Engineer: One asparagine in a loop of the target is touched by two binding loops and the framework of the starting nanobody. The target is the bacterial small ribosomal subunit protein bS18.

Target sequence: MAGRKGGRGKRRKVCYFTANNITHIDYKDVDLLKKFISERGKILPRRVTGTSAKYQRKLTVAIKRARQMALLPYVADE

Starting nanobody: QVQLQESGGGLVQAGGSLRLSCAAAGRLSSDTSMGWFRQAPGKEREFVGTMRWGSGTTYYADSVKGRFIISRDNAKNTVYLQMNSLKPEDTAVYYCAAVGFDSSYRRWQQYWGQGTQVTVSS

This is the structural model for those sequences.
């Protein structure tokens, strides 16, 4: 299905970090990091979230560090 | 959907100040970031600054740090750009932008205003 190619100011998926000029991802920012993990705690792929390849790597490091510091779960209970 | 409307642009002398406003229609979530980009004639659109709505955390381009201040009015769903010590190089169309989170698809979307002209004369 064709997207909204002709539109302006449309709903385009963006890399959150690029769009906000954020170069450092704080592992303590739990509210933000939760947007990038599934309900089961798995790290979401960049094709889902729109994260650039560069920032996906940094994001993964931040999420894993947050898990080690008990700020995020490894797997959410159901 | 977020609709954004800028205001406050105009002509100002170098060294002067100007405040831009951007009103958002609807309720903003704590995850939403609102901010400013600008585009000078013949140049690509460049990032100016942004504010995360919930925390108030701001990020600025190096070219405007110390001169531009982003603030907000929660009751009006409005973000402001206070531009001080203006230079002719700040002449551009200034765009309000918002980055919102779509929880259904777990992705971020960016929305744009129509822009407001700022002209800084020497």

How do they meet?

Analyst: All structures and outcomes here are predictions, with no measured affinities behind them. Numbering is sequential along each chain, not an antibody scheme. That asparagine is target Asn20, contacted by binder Ser33, Phe47 and Thr50. In CDR3, binder Trp108 pairs its backbone with target Val14 and rests against Tyr16, Leu32, Lys35 and Phe36. Each mutant is compared with the incumbent, the best design so far.

Engineer: What does lysine in place of Arg106, in the binder's CDR3, do?

Analyst: The mutant is a better predicted binder and becomes the incumbent. Arginine hydrogen-bonds to the backbone of target Lys34 and Ile37 and lies against Leu44. Lysine keeps the charge but only the Leu44 contact, so the contacts don't explain the gain.

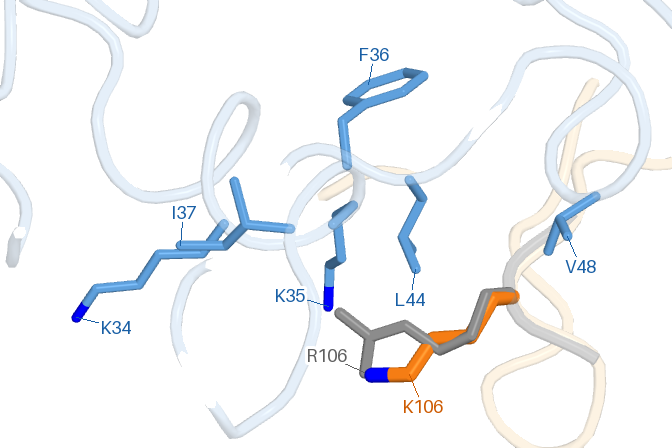
Lysine in place of Arg106 near target Lys34, Ile37 and Leu44, with the old side chain gray, the new one orange and target residues blue. Dashes in these pictures mark polar contacts in a single prediction; the discussion ignores those that don't recur across predictions.

Engineer: And tyrosine in place of Val99, also in CDR3?

Analyst: It ranks far worse. Valine just grazes target Val14, Tyr16, Ala19 and Asn20, and with tyrosine no reliable binding arrangement emerges. The space probably cannot take an aromatic ring.

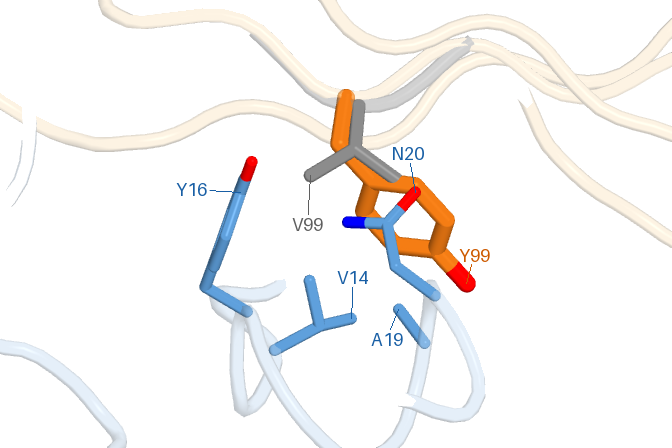
Tyrosine in place of Val99, overlaid on the incumbent's pose beside target Val14, Tyr16, Ala19 and Asn20.

Engineer: What about tryptophan in place of Asp31 and glutamine in place of Ser33, both in CDR1, with asparagine in place of Gln109 in CDR3?

Analyst: Predicted binding is weaker. The nanobody docks differently, losing the salt bridge from its Asp31 to target Lys35 and the hydrogen bond from Ser33 to Asn20. Its Gln33 instead bonds to the backbone of target Arg67 and Leu72, while Trp31 and Asn109 find no lasting partner. No single edit can be blamed.

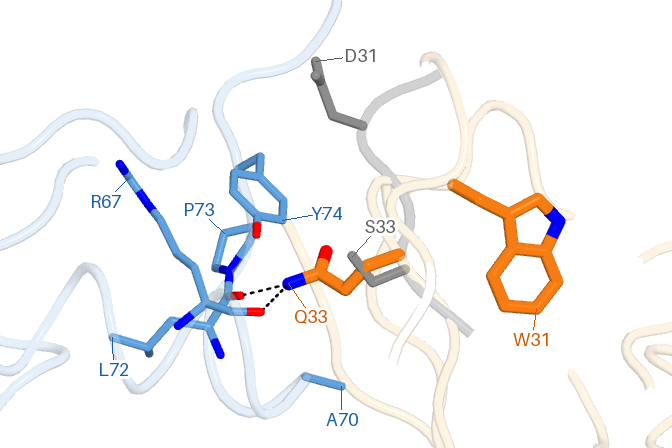
Glutamine in place of Ser33 and tryptophan in place of Asp31, with the earlier binder overlaid on the mutant's pose near target Arg67, Ala70, Leu72 and Tyr74.

Engineer: How does histidine in place of Phe101, in CDR3, fare?

Analyst: It is predicted to be harmless, ranking about level, and the incumbent stays. Both rings lie against target Lys35, which suggests a smaller, more polar ring can do the same job.

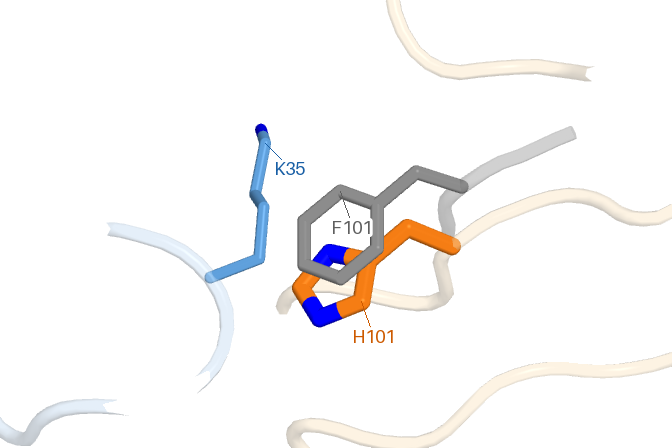
Histidine in place of Phe101 beside target Lys35.

Engineer: Valine in place of Arg52, in CDR2?

Analyst: That scores below the incumbent. Arginine forms a salt bridge with target Asp29, whereas the short, neutral valine only brushes Tyr16. Losing the charge pair is the likely cost.

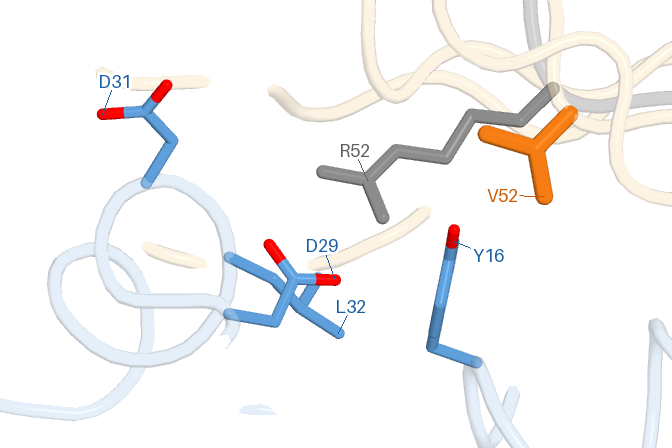
Valine in place of Arg52 near target Tyr16 and Asp29.

Engineer: Suppose the binder has glutamate in place of Asp31, glutamine in place of Ser33 and, in CDR2, asparagine in place of Tyr59?

Analyst: It is a far poorer predicted binder. The original residues engage target Lys35, Asn20 and Ile22 respectively, and the mutant cannot be placed with confidence. Glutamate preserves the charge, but longer CDR1 side chains and the loss of a ring may together spoil the fit.

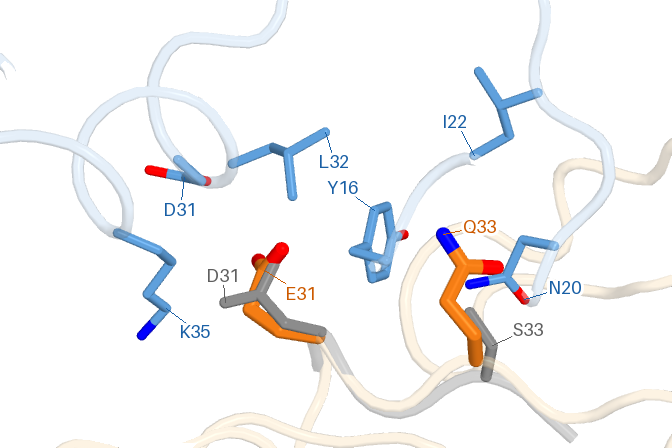
Glutamate in place of Asp31 and glutamine in place of Ser33, overlaid on the incumbent's pose near target Asn20, Ile22 and Lys35.

Engineer: What follows from isoleucine in place of Thr50 in CDR2, with alanine in place of Val99 and phenylalanine in place of Tyr111 in CDR3?

Analyst: Predicted binding is much weaker, with no dependable pose. Isoleucine cannot reproduce threonine's hydrogen bond to target Asn20, and alanine offers less bulk beside that same residue. Binder Tyr111 has no stable contact to lose, so I suspect the other two edits.

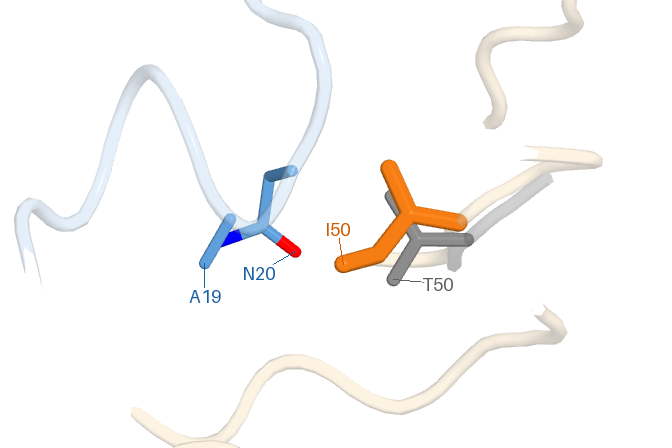
Isoleucine in place of Thr50, overlaid on the incumbent's pose beside target Ala19 and Asn20.

Engineer: Within CDR3, what about glycine in place of Lys106 and valine in place of Gln109?

Analyst: The pair is predicted to be very harmful. Valine sits against target Arg11 and Arg12, which glutamine only skims, but glycine gives up the Leu44 contact and scarcely reaches Val48. Removing a long side chain and loosening the loop may outweigh the added contacts.

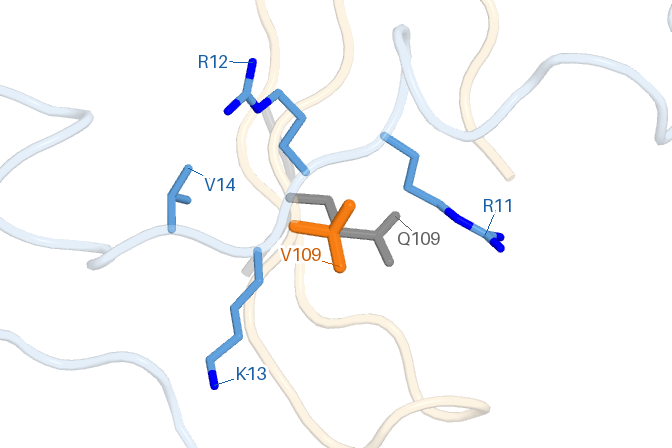
Valine in place of Gln109 beside target Arg11, Arg12, Lys13 and Val14.

Engineer: And asparagine in place of Thr50, plus phenylalanine in place of Tyr105 and alanine in place of Arg107 in CDR3?

Analyst: This mutant ranks worse. Asparagine still bonds to target Asn20 and adds a bond to its backbone, phenylalanine gains Arg11 and Lys13, and alanine retains Lys13 and Thr49. However, binder Phe47 leaves Asn20 and binder Lys106 leaves Leu44, which might account for the decline.

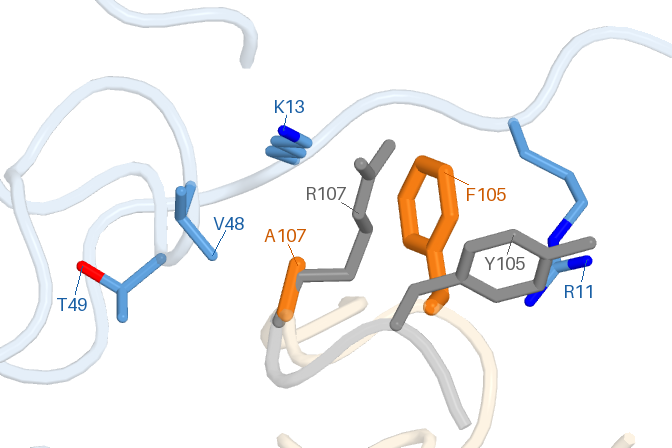
Alanine in place of Arg107 and phenylalanine in place of Tyr105 near target Arg11, Lys13, Val48 and Thr49.

Engineer: What if asparagine in place of Thr50 comes with leucine in place of Ser33?

Analyst: It scores far below the incumbent. Leucine touches target Tyr16, Asn20 and Ile22 but cannot make serine's hydrogen bond to Asn20, and binder Tyr59 slides from Ile22 to Asn21. Although the new asparagine again bonds to Asn20, the extra bulk may crowd this target loop.

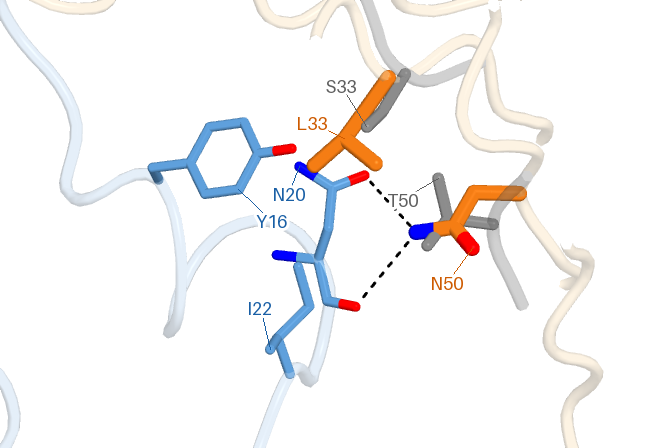
Leucine in place of Ser33 and asparagine in place of Thr50 around target Tyr16, Asn20 and Ile22.

Engineer: How about tyrosine in place of Phe101 with arginine in place of Lys106?

Analyst: The result is a poorer predicted binder. Tyrosine adds a hydrogen bond to the backbone of target Lys35, and arginine bridges to Glu39 while keeping Leu44. Those gains don't explain the outcome, though it agrees with the earlier preference for lysine.

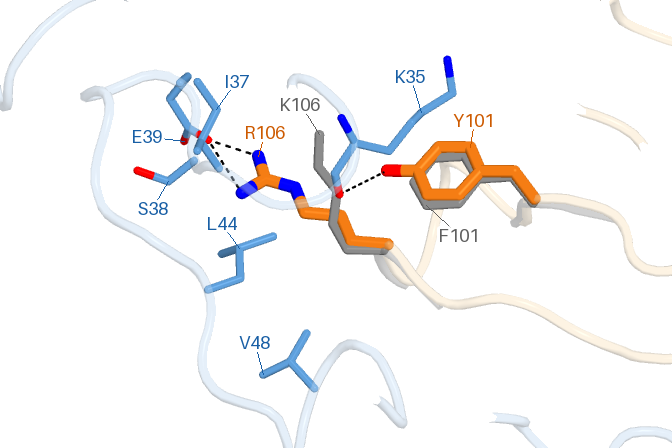
Arginine in place of Lys106 and tyrosine in place of Phe101 near target Lys35, Glu39 and Leu44.

Engineer: And histidine in place of Phe101 together with isoleucine in place of Gln109?

Analyst: Predicted binding is stronger, and both edits enter the incumbent. Histidine stays on target Lys35, while isoleucine settles against Arg11 and Lys13, whose long carbon stems can suit a nonpolar neighbour. Binder Asp31 also gains a backbone hydrogen bond to target Tyr16. Since histidine alone changes little, isoleucine probably supplies the benefit.

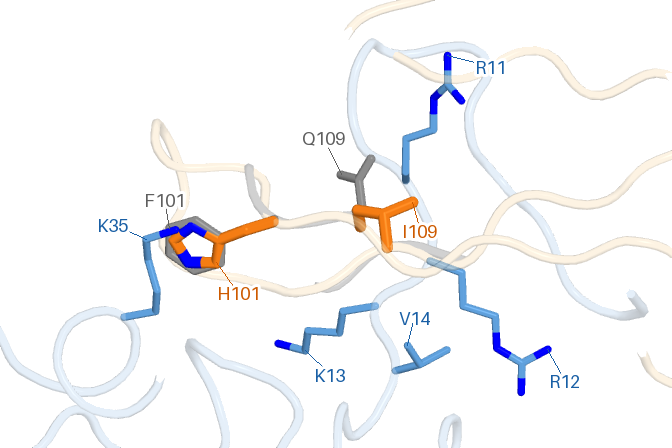
Isoleucine in place of Gln109 and histidine in place of Phe101 near target Arg11, Lys13 and Lys35.

Engineer: What happens with serine in place of Thr50, glutamine in place of Gly100 in CDR3, and isoleucine in place of Arg107?

Analyst: The mutant ranks far better, so all three carry forward. Isoleucine keeps contact with target Lys13 without arginine's positive charge beside it, plausibly easing repulsion. Serine bonds to the backbone of target Asn20, and binder Ser33 gains contact with Tyr16 and a further bond to Asn20. Position 100 has no consistent partner either way. The credit cannot be divided among the three.

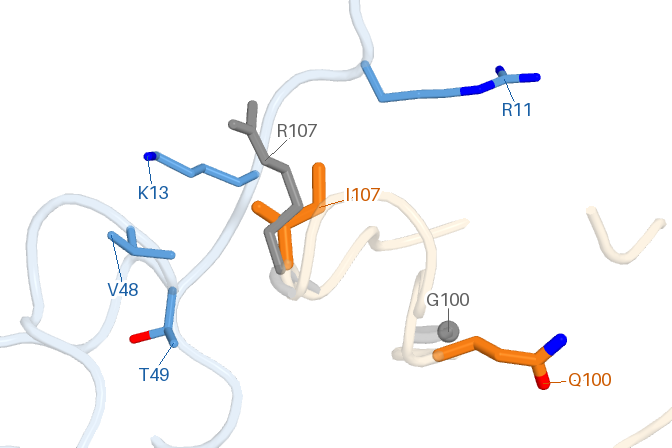
Isoleucine in place of Arg107 and glutamine in place of Gly100, with target Arg11, Lys13, Val48 and Thr49.

Engineer: What of leucine in place of Gly35 in CDR1, aspartate in place of His101 and tryptophan in place of Ile109?

Analyst: Together they are predicted to be very harmful. Leucine presses on target Asn20, aspartate pairs with Lys35, and tryptophan spreads over Arg11, Arg12 and Lys13. But the nanobody shifts, and its Asp31 and Ser33 lose their hold on target Tyr16. The added bulk may be displacing CDR1.

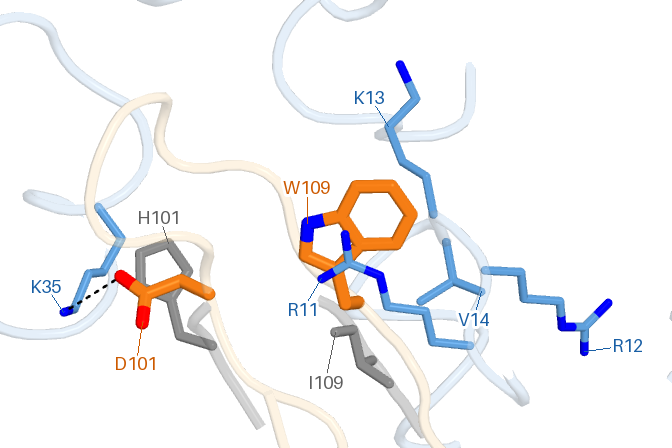
Tryptophan in place of Ile109 and aspartate in place of His101 near target Arg11, Arg12, Lys13 and Lys35.

Engineer: Threonine in place of Ser33, arginine in place of Lys106 and phenylalanine in place of Ile109?

Analyst: That scores far below the incumbent. The pose moves, and threonine bonds to target Tyr16 rather than Asn20. Arginine lacks the salt bridge to Glu39 that lysine makes in the incumbent, and binder Ser50 loses its bond to the Asn20 backbone. Phenylalanine's broader contact with target Arg11 through Lys13 apparently doesn't compensate.

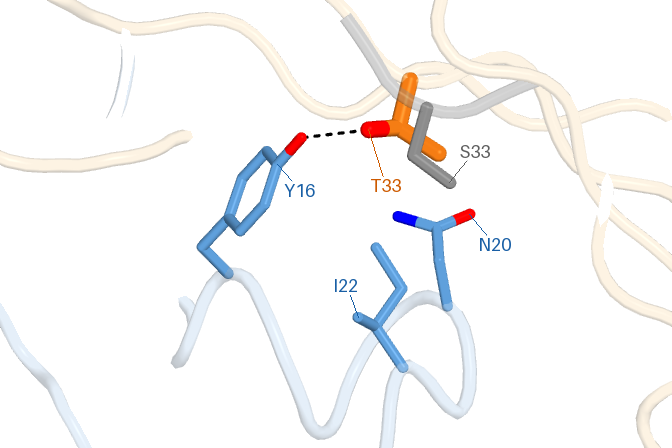
Threonine in place of Ser33 beside target Tyr16, Asn20 and Ile22.

Engineer: And threonine in place of Ser33 with asparagine in place of Val99 and arginine in place of Ile107?

Analyst: Predicted binding is far weaker, and no trustworthy pose appears. In the incumbent, Ser33 and Val99 both fit against target Tyr16 and Asn20. Reshaping that patch while returning a positive charge near target Lys13 could each contribute.

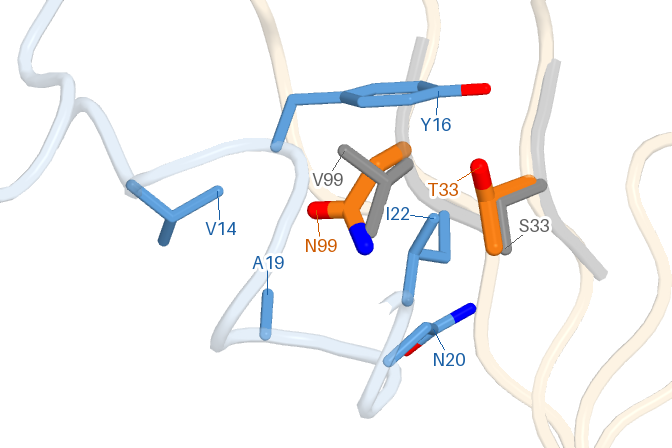
Threonine in place of Ser33 and asparagine in place of Val99, overlaid on the incumbent's pose near target Tyr16 and Asn20.

Engineer: What about leucine in place of the binder's Asp31, leucine in place of Ser50 and valine in place of Tyr59?

Analyst: It ranks much worse. The binder shifts, and its Leu31 loses the salt bridge to target Lys35. Its Leu50 touches target Asn20 without a hydrogen bond, while valine gives up Ile22 and hardly reaches Asn21. These nonpolar side chains seem unable to replace the polar anchors and the ring.

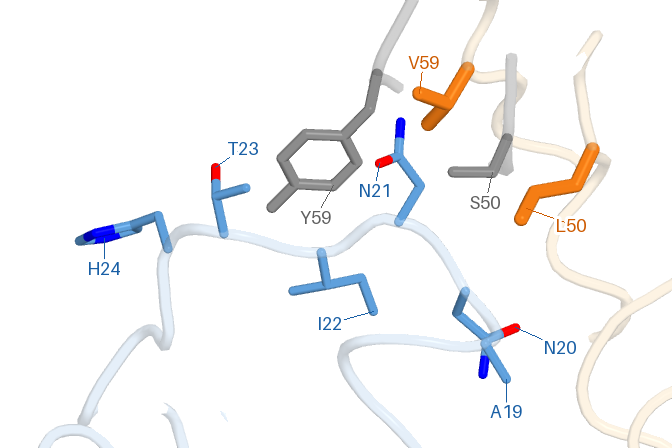
Leucine in place of Ser50 and valine in place of Tyr59 beside target Asn20, Asn21 and Ile22.

Engineer: Which design comes out best overall?

Analyst: The one carrying Ser50, Gln100, His101, Lys106, Ile107 and Ile109. It is a far better predicted binder than the start, with a confidently modelled interface.

Final nanobody: QVQLQESGGGLVQAGGSLRLSCAAAGRLSSDTSMGWFRQAPGKEREFVGSMRWGSGTTYYADSVKGRFIISRDNAKNTVYLQMNSLKPEDTAVYYCAAVQHDSSYKIWIQYWGQGTQVTVSS

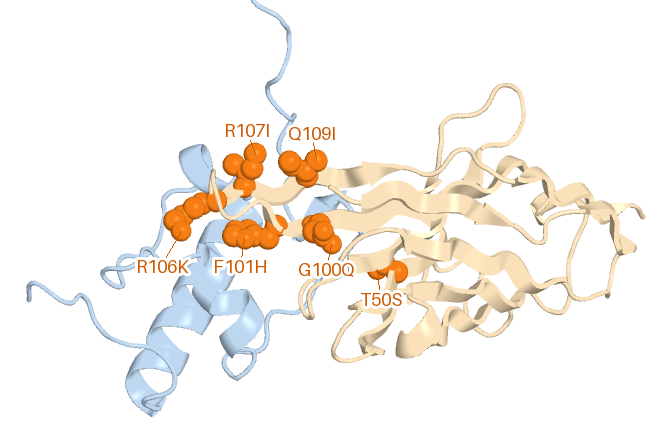
The whole final complex, with the target pale blue, the binder pale orange and side chains that differ from the start as orange spheres.

Engineer: So what does this target want from a binder?

Analyst: The predictions favor small side chains around target Asn20: serines at binder positions 33 and 50 for hydrogen bonds, and valine at 99. They favor complementary charges, with binder Asp31 facing target Lys35, Arg52 facing Asp29, and Lys106 reaching Glu39 along Leu44. Isoleucines at binder positions 107 and 109 suit the stems of target Lys13 and Arg11. Binder Tyr59 covers target Ile22, and histidine or phenylalanine at 101 lies on Lys35. Binder Trp108 remains central in the model, though no mutant tests it.

The predictions disfavor bulk near target Asn20 and broken charge pairs, and possibly also a positive charge beside Lys13 or large rings at binder position 109. Much of this rests on combined edits, and extra contacts often accompany weaker predicted binding.